Interviewer: The target is a Nudix hydrolase from unclassified Roseibium, possibly one domain of a longer protein. Nudix enzymes typically cleave nucleoside diphosphates linked to other groups. Its sequence is: MTIGARVIVLNDKGQVLLVRHSYLKGWYLPGGGIDPGETAGEAAAREVLEEAGVRATEPPELLGLFLNKRGMGRDHVALYVLRDWEPTDVYLLPNREILEADFFDHGQLPEDVTDATRARLDEFSKGKLPTSSYW
The starting binder is a 64-residue minibinder: SKAEEFRRVMRSPENRRSFARFVRERALLGGMSVSELLANFLGFEGVLLAFEIWRRKYRRRAAQ

This is the structural model for those sequences.
């Protein structure tokens, strides 16, 4: 059983950051696993910095825990929101893991986001995101 | 070669466990099972790409 952190990074226009990985199809919320000795919130901040050059200036806020029913059916997503951040010198630049990073309007998400990502973002934008549910 | 290096590094049980955890975390990110994630890789080349990314993130452990 494991927990992964995922982050809704919002810009001043309220658009959400998505990334494309070199080893996955489609667009995803930035995120990753939790390293030994760090909290899920610290992992959330670290992953957005590593993946998109976004440096949190305040801790990301936990929105909820969501069960991924796929696979072993025991893994959880810890979903965070990050509103207070600054760009770094590698902001939105591609790297070996991340081919592209960009901000999208909630009503104009790419066609190839997962149903889970689309649903959680829709719930979030409408103020209806539960704190405990399914991913 | 990358394949030879992957096999060498994976001789360590600790490295195998760490790499397996990394693959599972990537599957979770994609909302898929490990089997589905591996099917989205283009054969062994996708595994080697994942190995390369894992090594950069966990360079100290991959040095074994």
């Amino acid at each position: 059983m494991t927990i992964g952190a995922r982050v809704i990074v919002l810009n001043d226009k309220g658009q959400v950051l998505l990334v494309r990985h070199s080893y996955l199809k489609g667009w995803y919320l930035p995120g990753g696993g939790i390293d030994p000795g760090e909290t899920a919130g610290e992992a959330a901040a670290r992953e957005v910095l590593e993946e998109a050059g976004v440096r949190a200036t305040e801790p990301p806020e936990l929105l909820g825990l969501f069960l991924n029913k796929r696979g072993m059916g025991r893994d959880h997503v810890a979903l965070y929101v990050l509103r207070d951040w600054e760009p770094t010198d590698v902001y939105l630049l591609p790297n070996r893991e991340i081919l592209e990073a960009d901000f999208f309007d909630h009503g104009q998400l790419p066609e190839d986001v997962t149903d889970a990502t689309r649903a959680r973002l829709d719930e979030f934008s409408k103020g209806k995101l539960p704190t405990s549910s399914y991913w | 070669s990358k394949a030879e290096e992957f096999r060498r590094v994976m001789r360590s049980p600790e490295n195998r466990r760490s790499f397996a955890r990394f693959v599972r975390e990537r599957a979770l990110l994609g909302g898929m099972s490990v089997s589905e994630l591996l099917a989205n890789f283009l054969g062994f080349e996708g595994v080697l790409l994942a190995f390369e990314i894992w090594r950069r993130k966990y360079r100290r452990r991959a040095a074994q």
What does the site look like?

Designer: It mixes greasy and charged ground. Target residues Y23, L24 and Y28 sit in loops and offer aromatic and hydrophobic surface, and I3 and V77 add more on nearby strands. Around them are basic R6, R46, R70 and R96, and acidic D35, E50, D75 and E97. The binder lays helices 2 and 4 and the loop around F41 against this. All of it is computed, not measured: the complexes are model-built, and binding effects are predictions scored from those models.

Interviewer: First candidate: L37->W, in helix 3. Does it give this binder better affinity for the target than the parent sequence has?

Designer: No, poorer affinity is predicted. In the parent, L37 only grazes target L24. With W37 the model settles on no dependable placement, so there are no new contacts to read. Tryptophan's bulk may be too much here, but that is an inference. L37 stays.

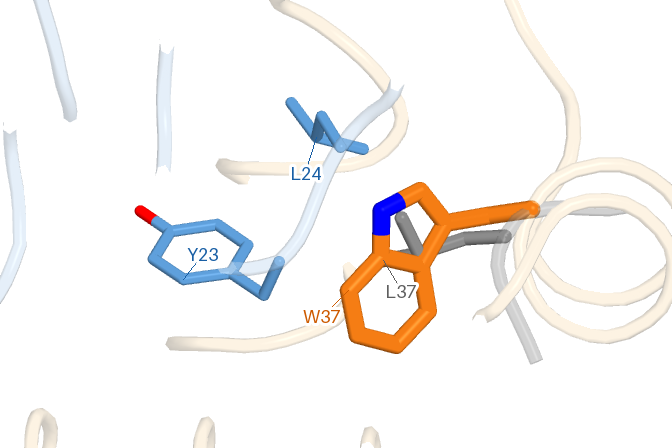
Binder L37->W near target Y23 and L24, with the old side chain gray, the new one orange and the target blue. These views use one predicted model apiece and draw its polar contacts as dashes; a bond that most other predictions lack is treated as absent in the text.

Interviewer: Next, G30->A in helix 2. Does the variant show enhanced affinity over the parent sequence?

Designer: Yes, enhanced, by prediction. G30 has only marginal contact with target R6, Y28 and T114, while A30 rests against Y28. The added methyl group probably gives the tyrosine a little surface to meet. A30 is carried forward into the parent sequence.

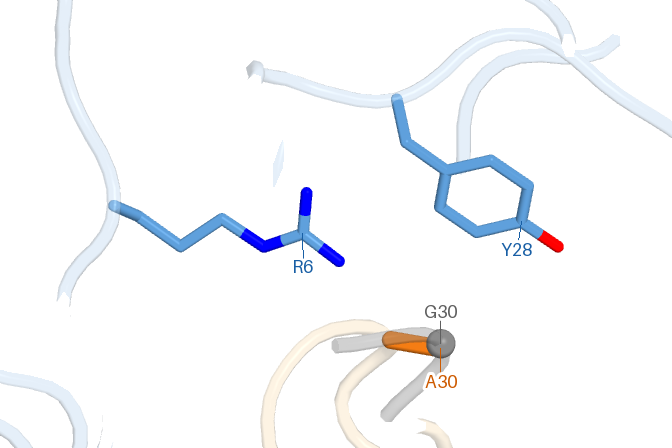
Binder G30->A beside target R6 and Y28.

Interviewer: Now three swaps together: R26->Q in helix 2, L38->K in helix 3 and Y58->K in helix 4. Can I order that without worrying about losing binding?

Designer: Yes, binding should hold steady, according to the model. R26 pairs with target E51 and E97 and lies on Y23; Q26 gives up both charge pairs but keeps Y23 and hydrogen-bonds to it. K58 gains a salt bridge with target D35, where Y58 touches nothing. Position 38 has no steady contact either way. Gains and losses may offset, though the trio can't show which swap does what. The parent is unchanged.

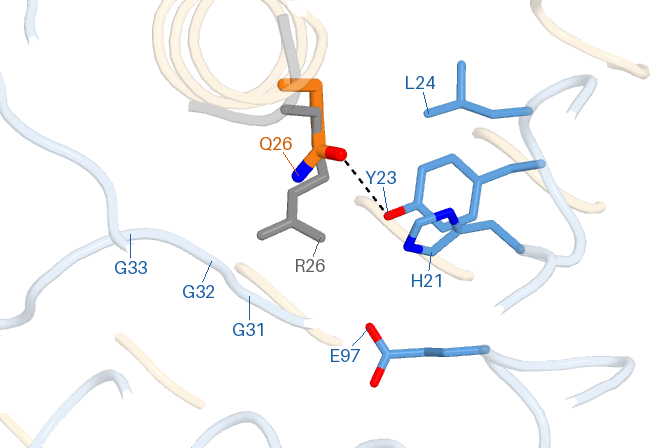
Binder R26->Q among target Y23, L24, G31 and E97.

Interviewer: Another trio: L37->V, F41->M in the loop after helix 3, and K57->L in helix 4. Does it weaken the interaction between the binder and the target?

Designer: Yes, the interaction is predicted to weaken. V37 does gain contact with target L24. But M41 keeps only Y23, where F41 covers Y23 and L24, and L57 loses salt bridges with E47, E50 and E97. An uncharged leucine can't replace those pairs, which is a likely contributor, but the swaps aren't separated. None is kept.

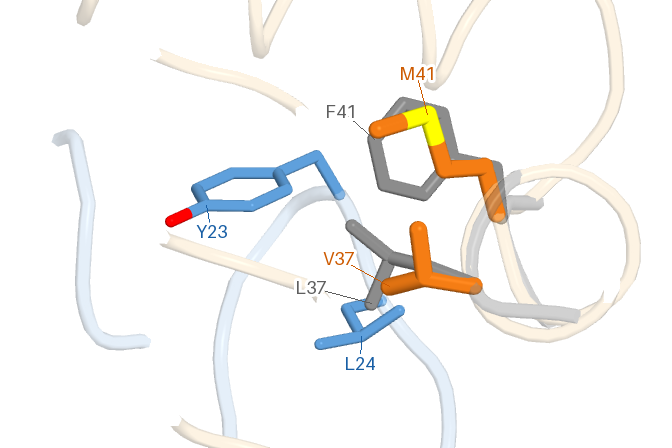
Binder L37->V and F41->M near target Y23 and L24.

Interviewer: S33->Y, in the loop between helices 2 and 3. Does it give better affinity than the parent sequence has?

Designer: No, much poorer affinity is predicted. S33 makes only slight contact with target R70 and G71, and the variant has no reliable modelled placement. A large aromatic ring in place of a tiny serine may simply not fit. S33 remains.

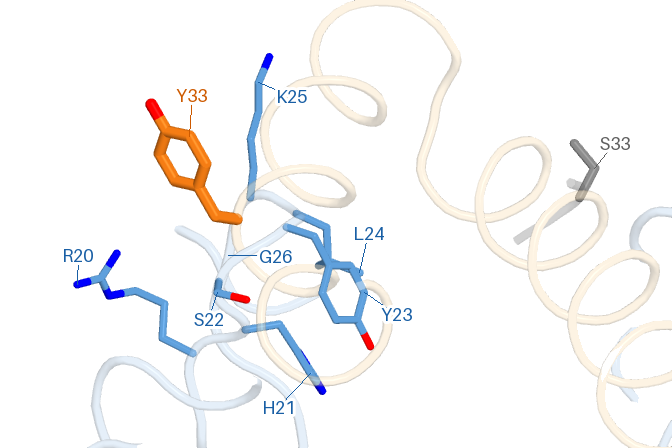
Binder S33->Y, laid onto the parent's pose, near target Y23, L24 and K25.

Interviewer: Helix 2 again: R24->Y, L29->I and A30->F. Does this variant show enhanced affinity?

Designer: No, diminished, on the predictions. The parent has R24 paired with target D75, L29 against G4, R6 and G32, and A30 on Y28. The variant yields no trustworthy interface, so its contacts can't be compared. Losing the positive charge opposite D75 could hurt, but the three swaps are tangled together. The parent keeps all three residues.

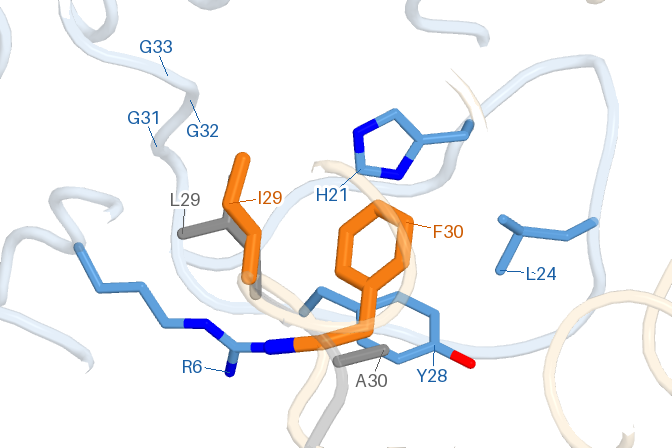
Binder L29->I and A30->F near target R6, Y28 and G32.

Interviewer: L37->I in helix 3, with R55->L and Y58->K in helix 4. Can I order it without worrying about losing binding?

Designer: Yes, binding should improve, and the predicted gain is large. I37 now rests on target L24, which L37 only grazes, and K58 forms a salt bridge with D35. Position 55 has no steady target contact before or after. Better hydrophobic contact and a new charge pair are plausible reasons, but no variant isolates either. All three swaps join A30 in the parent sequence.

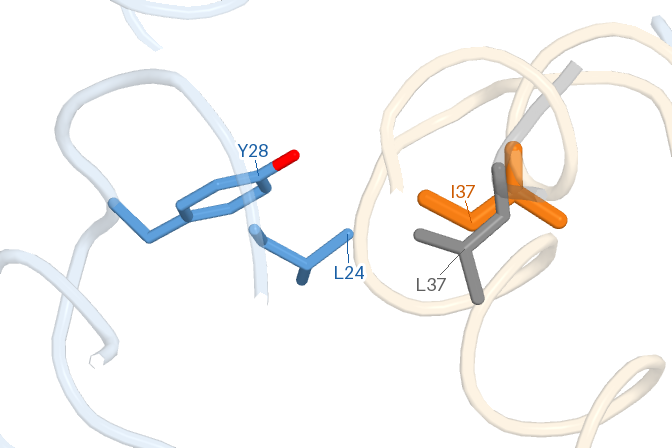
Binder L37->I beside target L24 and Y28.

Interviewer: On that new parent, N40->L at helix 3. Does it weaken the interaction?

Designer: Yes, it weakens it severely, by prediction. N40 shares a backbone-to-backbone hydrogen bond with target K25. The variant has no dependable pose, so the fate of that bond is unknown. Trading a polar side chain for a greasy one may be unfavorable here. N40 stays.

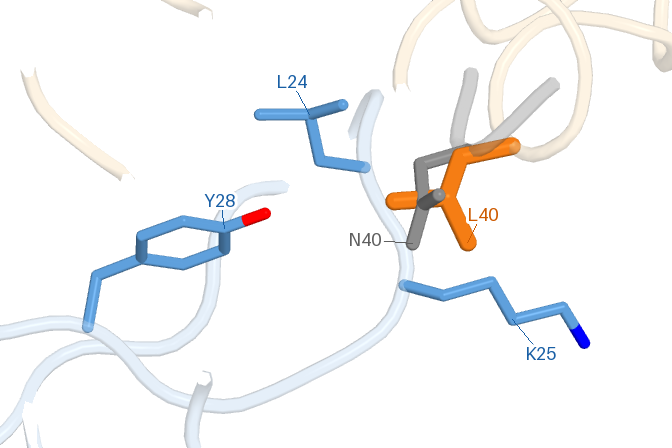
Binder N40->L, laid onto the parent's pose, near target L24, K25 and Y28.

Interviewer: R26->Q by itself, in helix 2. Better affinity than the parent sequence has?

Designer: No, about equal affinity is expected. In this parent, R26 sits close to target R6, like charge near like charge. Q26 removes that repulsion but makes only faint contact with L24. Little lost and little gained would fit the result. R26 is retained.

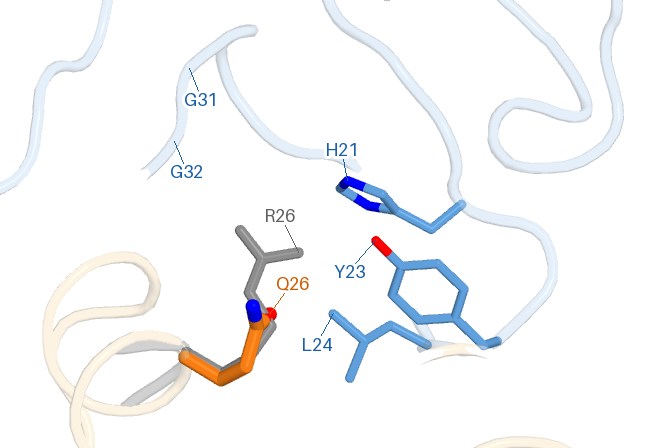
Binder R26->Q near target Y23, L24 and G31.

Interviewer: R26->Q with N40->L and G46->P, the last in helix 4. Does this variant show enhanced affinity?

Designer: No, diminished, the model suggests. Locally it looks busy: Q26 hydrogen-bonds to target Y23, L40 keeps the backbone bond with K25 and lies against it, and P46 meets Y23. Yet F41 loses Y23, and A27 loses its backbone bond to N68. Those losses may outweigh the gains, though the trio hides each swap's share. The parent stands.

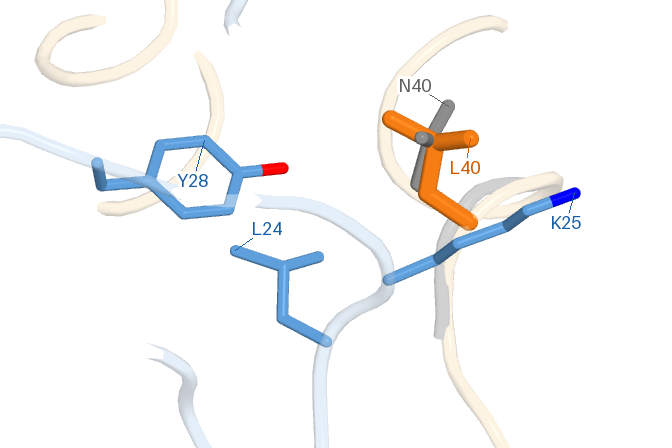
Binder N40->L near target L24, K25 and Y28.

Interviewer: F44->P, in helix 4. Can I order it without worrying about losing binding?

Designer: No, binding likely drops, in the predictions. Neither F44 nor P44 has a steady target contact, so any effect is indirect. Elsewhere A27's backbone bond to target N68 disappears and L28 leaves T2, while R26 gains Y23. The contacts don't settle the cause. F44 is kept.

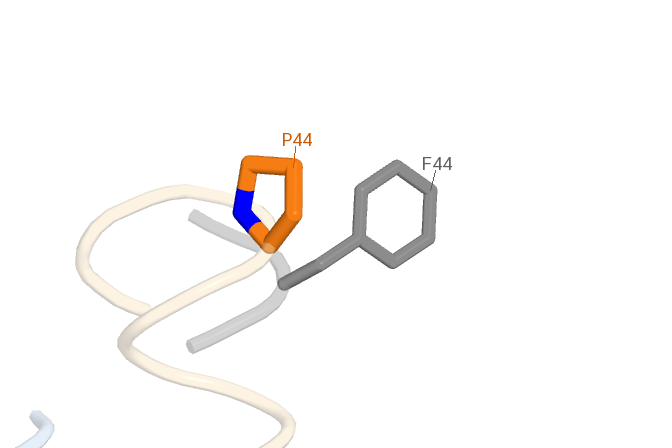
Binder F44->P, with no target residue close enough to be drawn.

Interviewer: M32->D in the loop after helix 2, plus G46->M and R56->A in helix 4. Does this weaken the interaction?

Designer: Yes, by a wide margin, it is predicted. M32's backbone bonds to target N68; D32 has only weak contact with N68 and R70. M46 gains S22 and Y23, and A56 removes an arginine crowded against R96. Those apparent improvements don't rescue the variant. The lost hydrogen bonding at N68 may matter, but the swaps come as a set. The parent is unchanged.

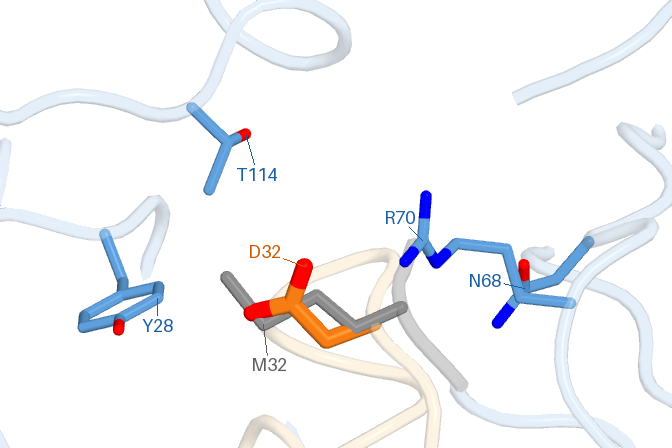
Binder M32->D near target Y28, N68 and R70.

Interviewer: N40->Y this time. Better affinity than the parent sequence has?

Designer: No, far poorer affinity is predicted. Y40 keeps the backbone bond with target K25 and even adds contact with L24 and K25. Meanwhile L42, in the neighboring loop, loses its backbone bond with Y23 and its hold on L24. The larger ring may disturb that loop, an inference from size. N40 stays again.

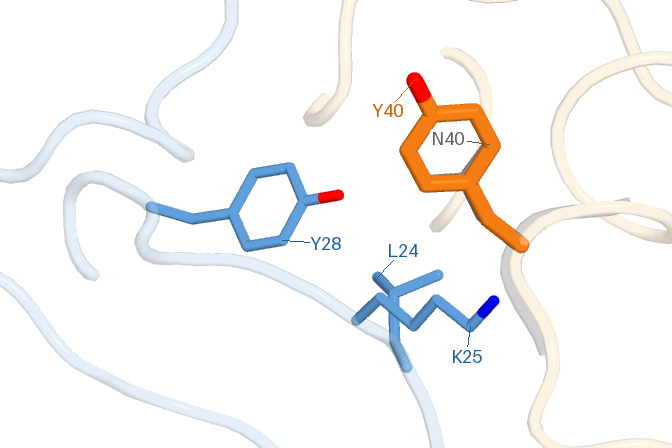
Binder N40->Y near target L24, K25 and Y28.

Interviewer: A30->Q in helix 2, L42->I in the loop and R61->Y in helix 4. Does the variant show enhanced affinity?

Designer: No, strongly diminished, by prediction. Q30 reaches target L24 as well as Y28, and I42 keeps most of L42's contacts but loses K25. Y61 gives up R61's salt bridges with D35 and E50, leaving a hydrogen bond to D35. Swapping a charged side chain for a neutral one is the clearest local loss, but the trio can't prove it decisive. None carries forward.

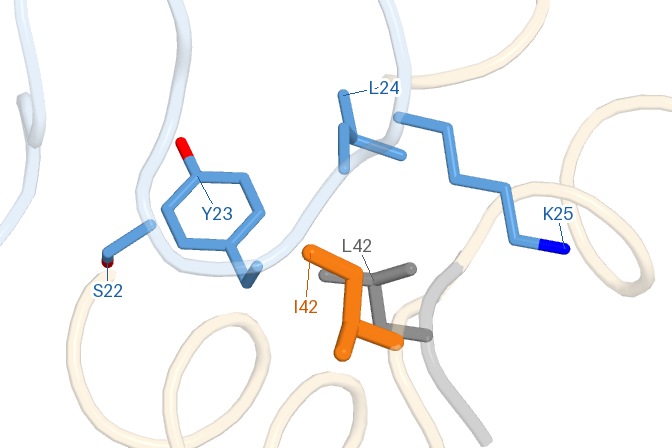
Binder L42->I near target Y23, L24 and K25.

Interviewer: F41->L alone, in the loop. Can I order it without worrying about losing binding?

Designer: No, binding likely drops, and heavily. F41 lies on target Y23 and L24, while L41 hardly reaches either. Leucine is smaller and lacks the aromatic ring, which probably explains the thinner contact. The parent retains F41.

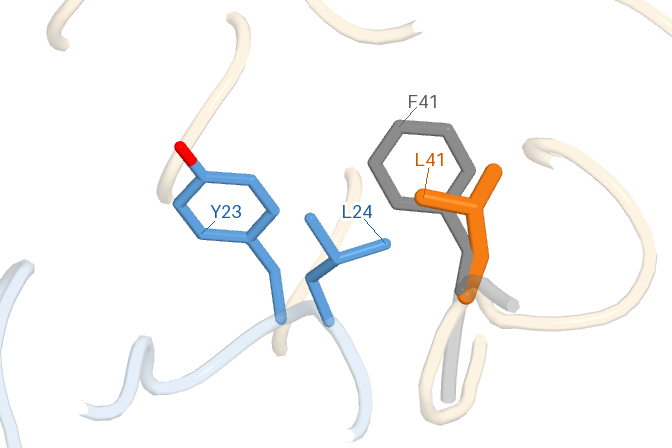
Binder F41->L beside target Y23 and L24.

Interviewer: A27->K in helix 2. Does it weaken the interaction?

Designer: Yes, it greatly weakens the modelled interaction. K27 gains a salt bridge with target D75, but the backbone bond from position 27 to N68 goes, as does L29's backbone bond to W135. One new charge pair seemingly doesn't repay those losses. A27 remains.

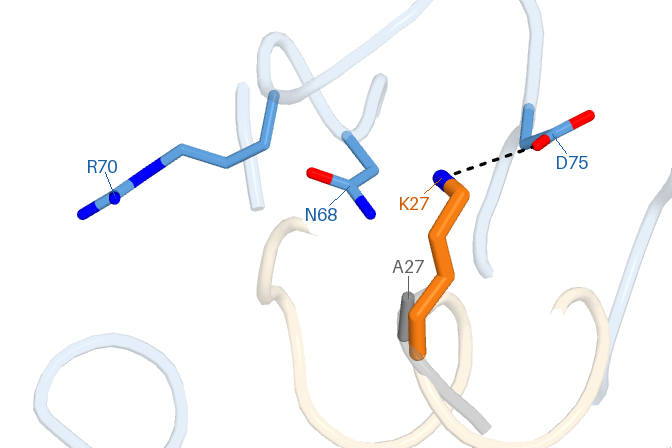
Binder A27->K near target N68, R70 and D75.

Interviewer: R24->Q and L28->K in helix 2, with L42->M in the loop. Better affinity than the parent sequence has?

Designer: No, much poorer affinity is predicted. Q24 loses the salt bridge with target D75. K28 hydrogen-bonds to T2 but no longer covers V77, and M42 keeps all of L42's contacts. Putting charge into a largely hydrophobic spot and removing it opposite D75 both look unfavorable, though the set doesn't divide the blame. The parent holds.

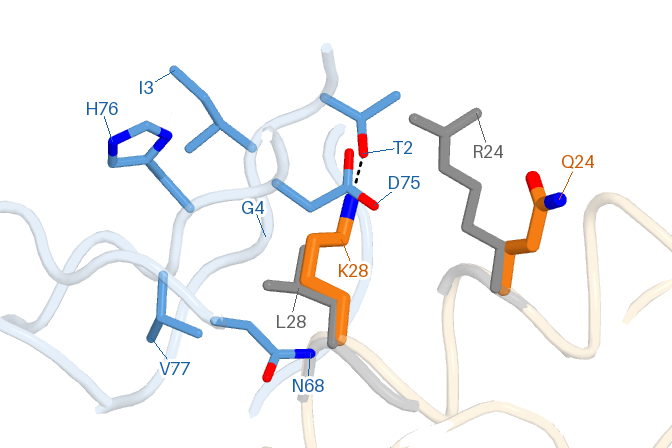
Binder R24->Q and L28->K near target I3, D75, H76 and V77.

Interviewer: A50->M in helix 4. Does it show enhanced affinity?

Designer: No, markedly diminished, on the predictions. Both A50 and M50 rest on target Y23, so the local contact survives. But L28 loses T2 and I3, and A27 loses its backbone bond to N68. The longer side chain may push the binder slightly out of register, which is only an inference. A50 stays.

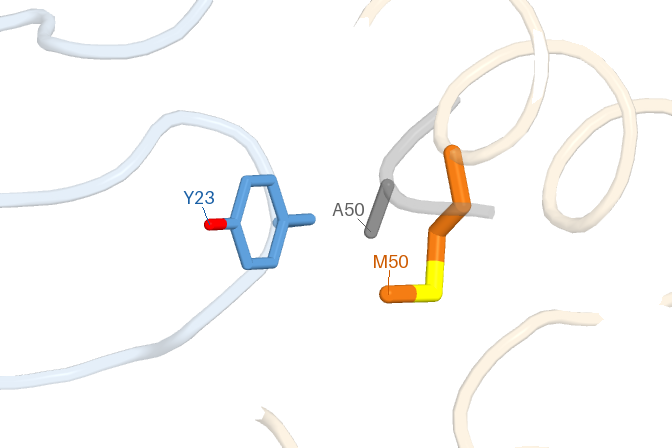
Binder A50->M against target Y23.

Interviewer: Last candidate: E25->K and L28->A in helix 2, with F41->L in the loop. Can I order it without worrying about losing binding?

Designer: No, binding likely drops by a large margin. In the parent, E25 lies on target G33, L28 covers T2, I3, D75, H76 and V77, and F41 covers Y23 and L24. The variant has no reliable pose to compare. Shrinking two hydrophobic side chains plausibly costs contact, with each swap's share unknown. Nothing changes in the parent.

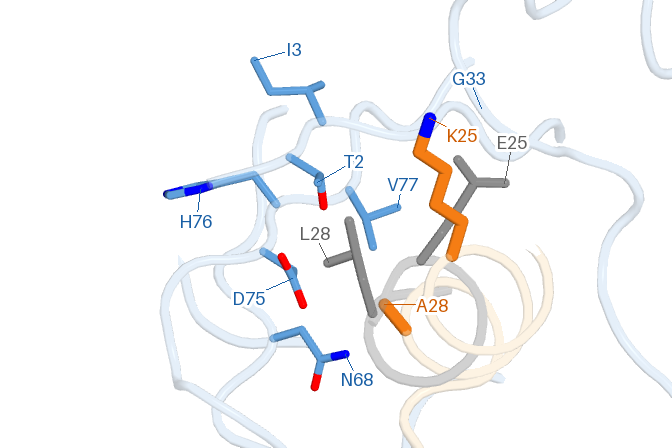
Binder E25->K and L28->A near target I3, G33, D75 and V77.

Interviewer: So which sequence is the overall best?

Designer: The one carrying G30->A, L37->I, R55->L and Y58->K, predicted to bind far better than the start: SKAEEFRRVMRSPENRRSFARFVRERALLAGMSVSEILANFLGFEGVLLAFEIWLRKKRRRAAQ

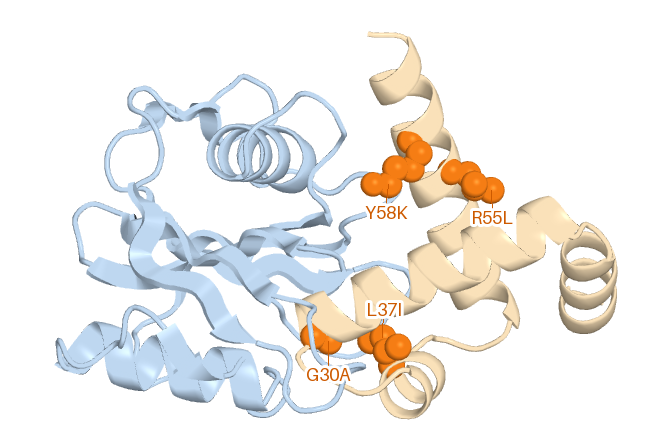
The whole final complex, with the target pale blue, the binder pale orange and the side chains that differ from the start as orange spheres.

Interviewer: What does this target want from a binder?

Designer: The predictions favor a hydrophobic core with charges matched around it. F41 should stay aromatic over target Y23 and L24: leucine alone is costly there, and methionine appears only in a losing trio. L28 suits the patch around I3 and V77, and L42 the Y23 loop, though their replacements were tried only in combinations.

Small residues belong at 30, 33 and 50. Alanine beats glycine at 30, while tyrosine at 33 and methionine at 50 are both predicted to hurt badly. At 37, isoleucine sits in the best design and tryptophan does worse alone; valine's own effect is unresolved.

Keep A27 and N40. Lysine at 27 fails despite its new salt bridge, and leucine or tyrosine at 40 fails even when the backbone bond to K25 persists in the model. Proline at 44 is also unfavorable, for reasons the contacts don't show.

For charge, the modelled pairs are R24 with D75, E36 with R70, E52 with R96, K57 with E50 and E97, K58 with D35, and R61 with D35 and E50. Keeping them is sensible, though none is proven decisive alone. Position 26 is forgiving: glutamine does about as well as arginine.

Above all, a new local contact is no guarantee. Several candidates gain one and are still predicted to bind worse, so check what the rest of the interface gives up.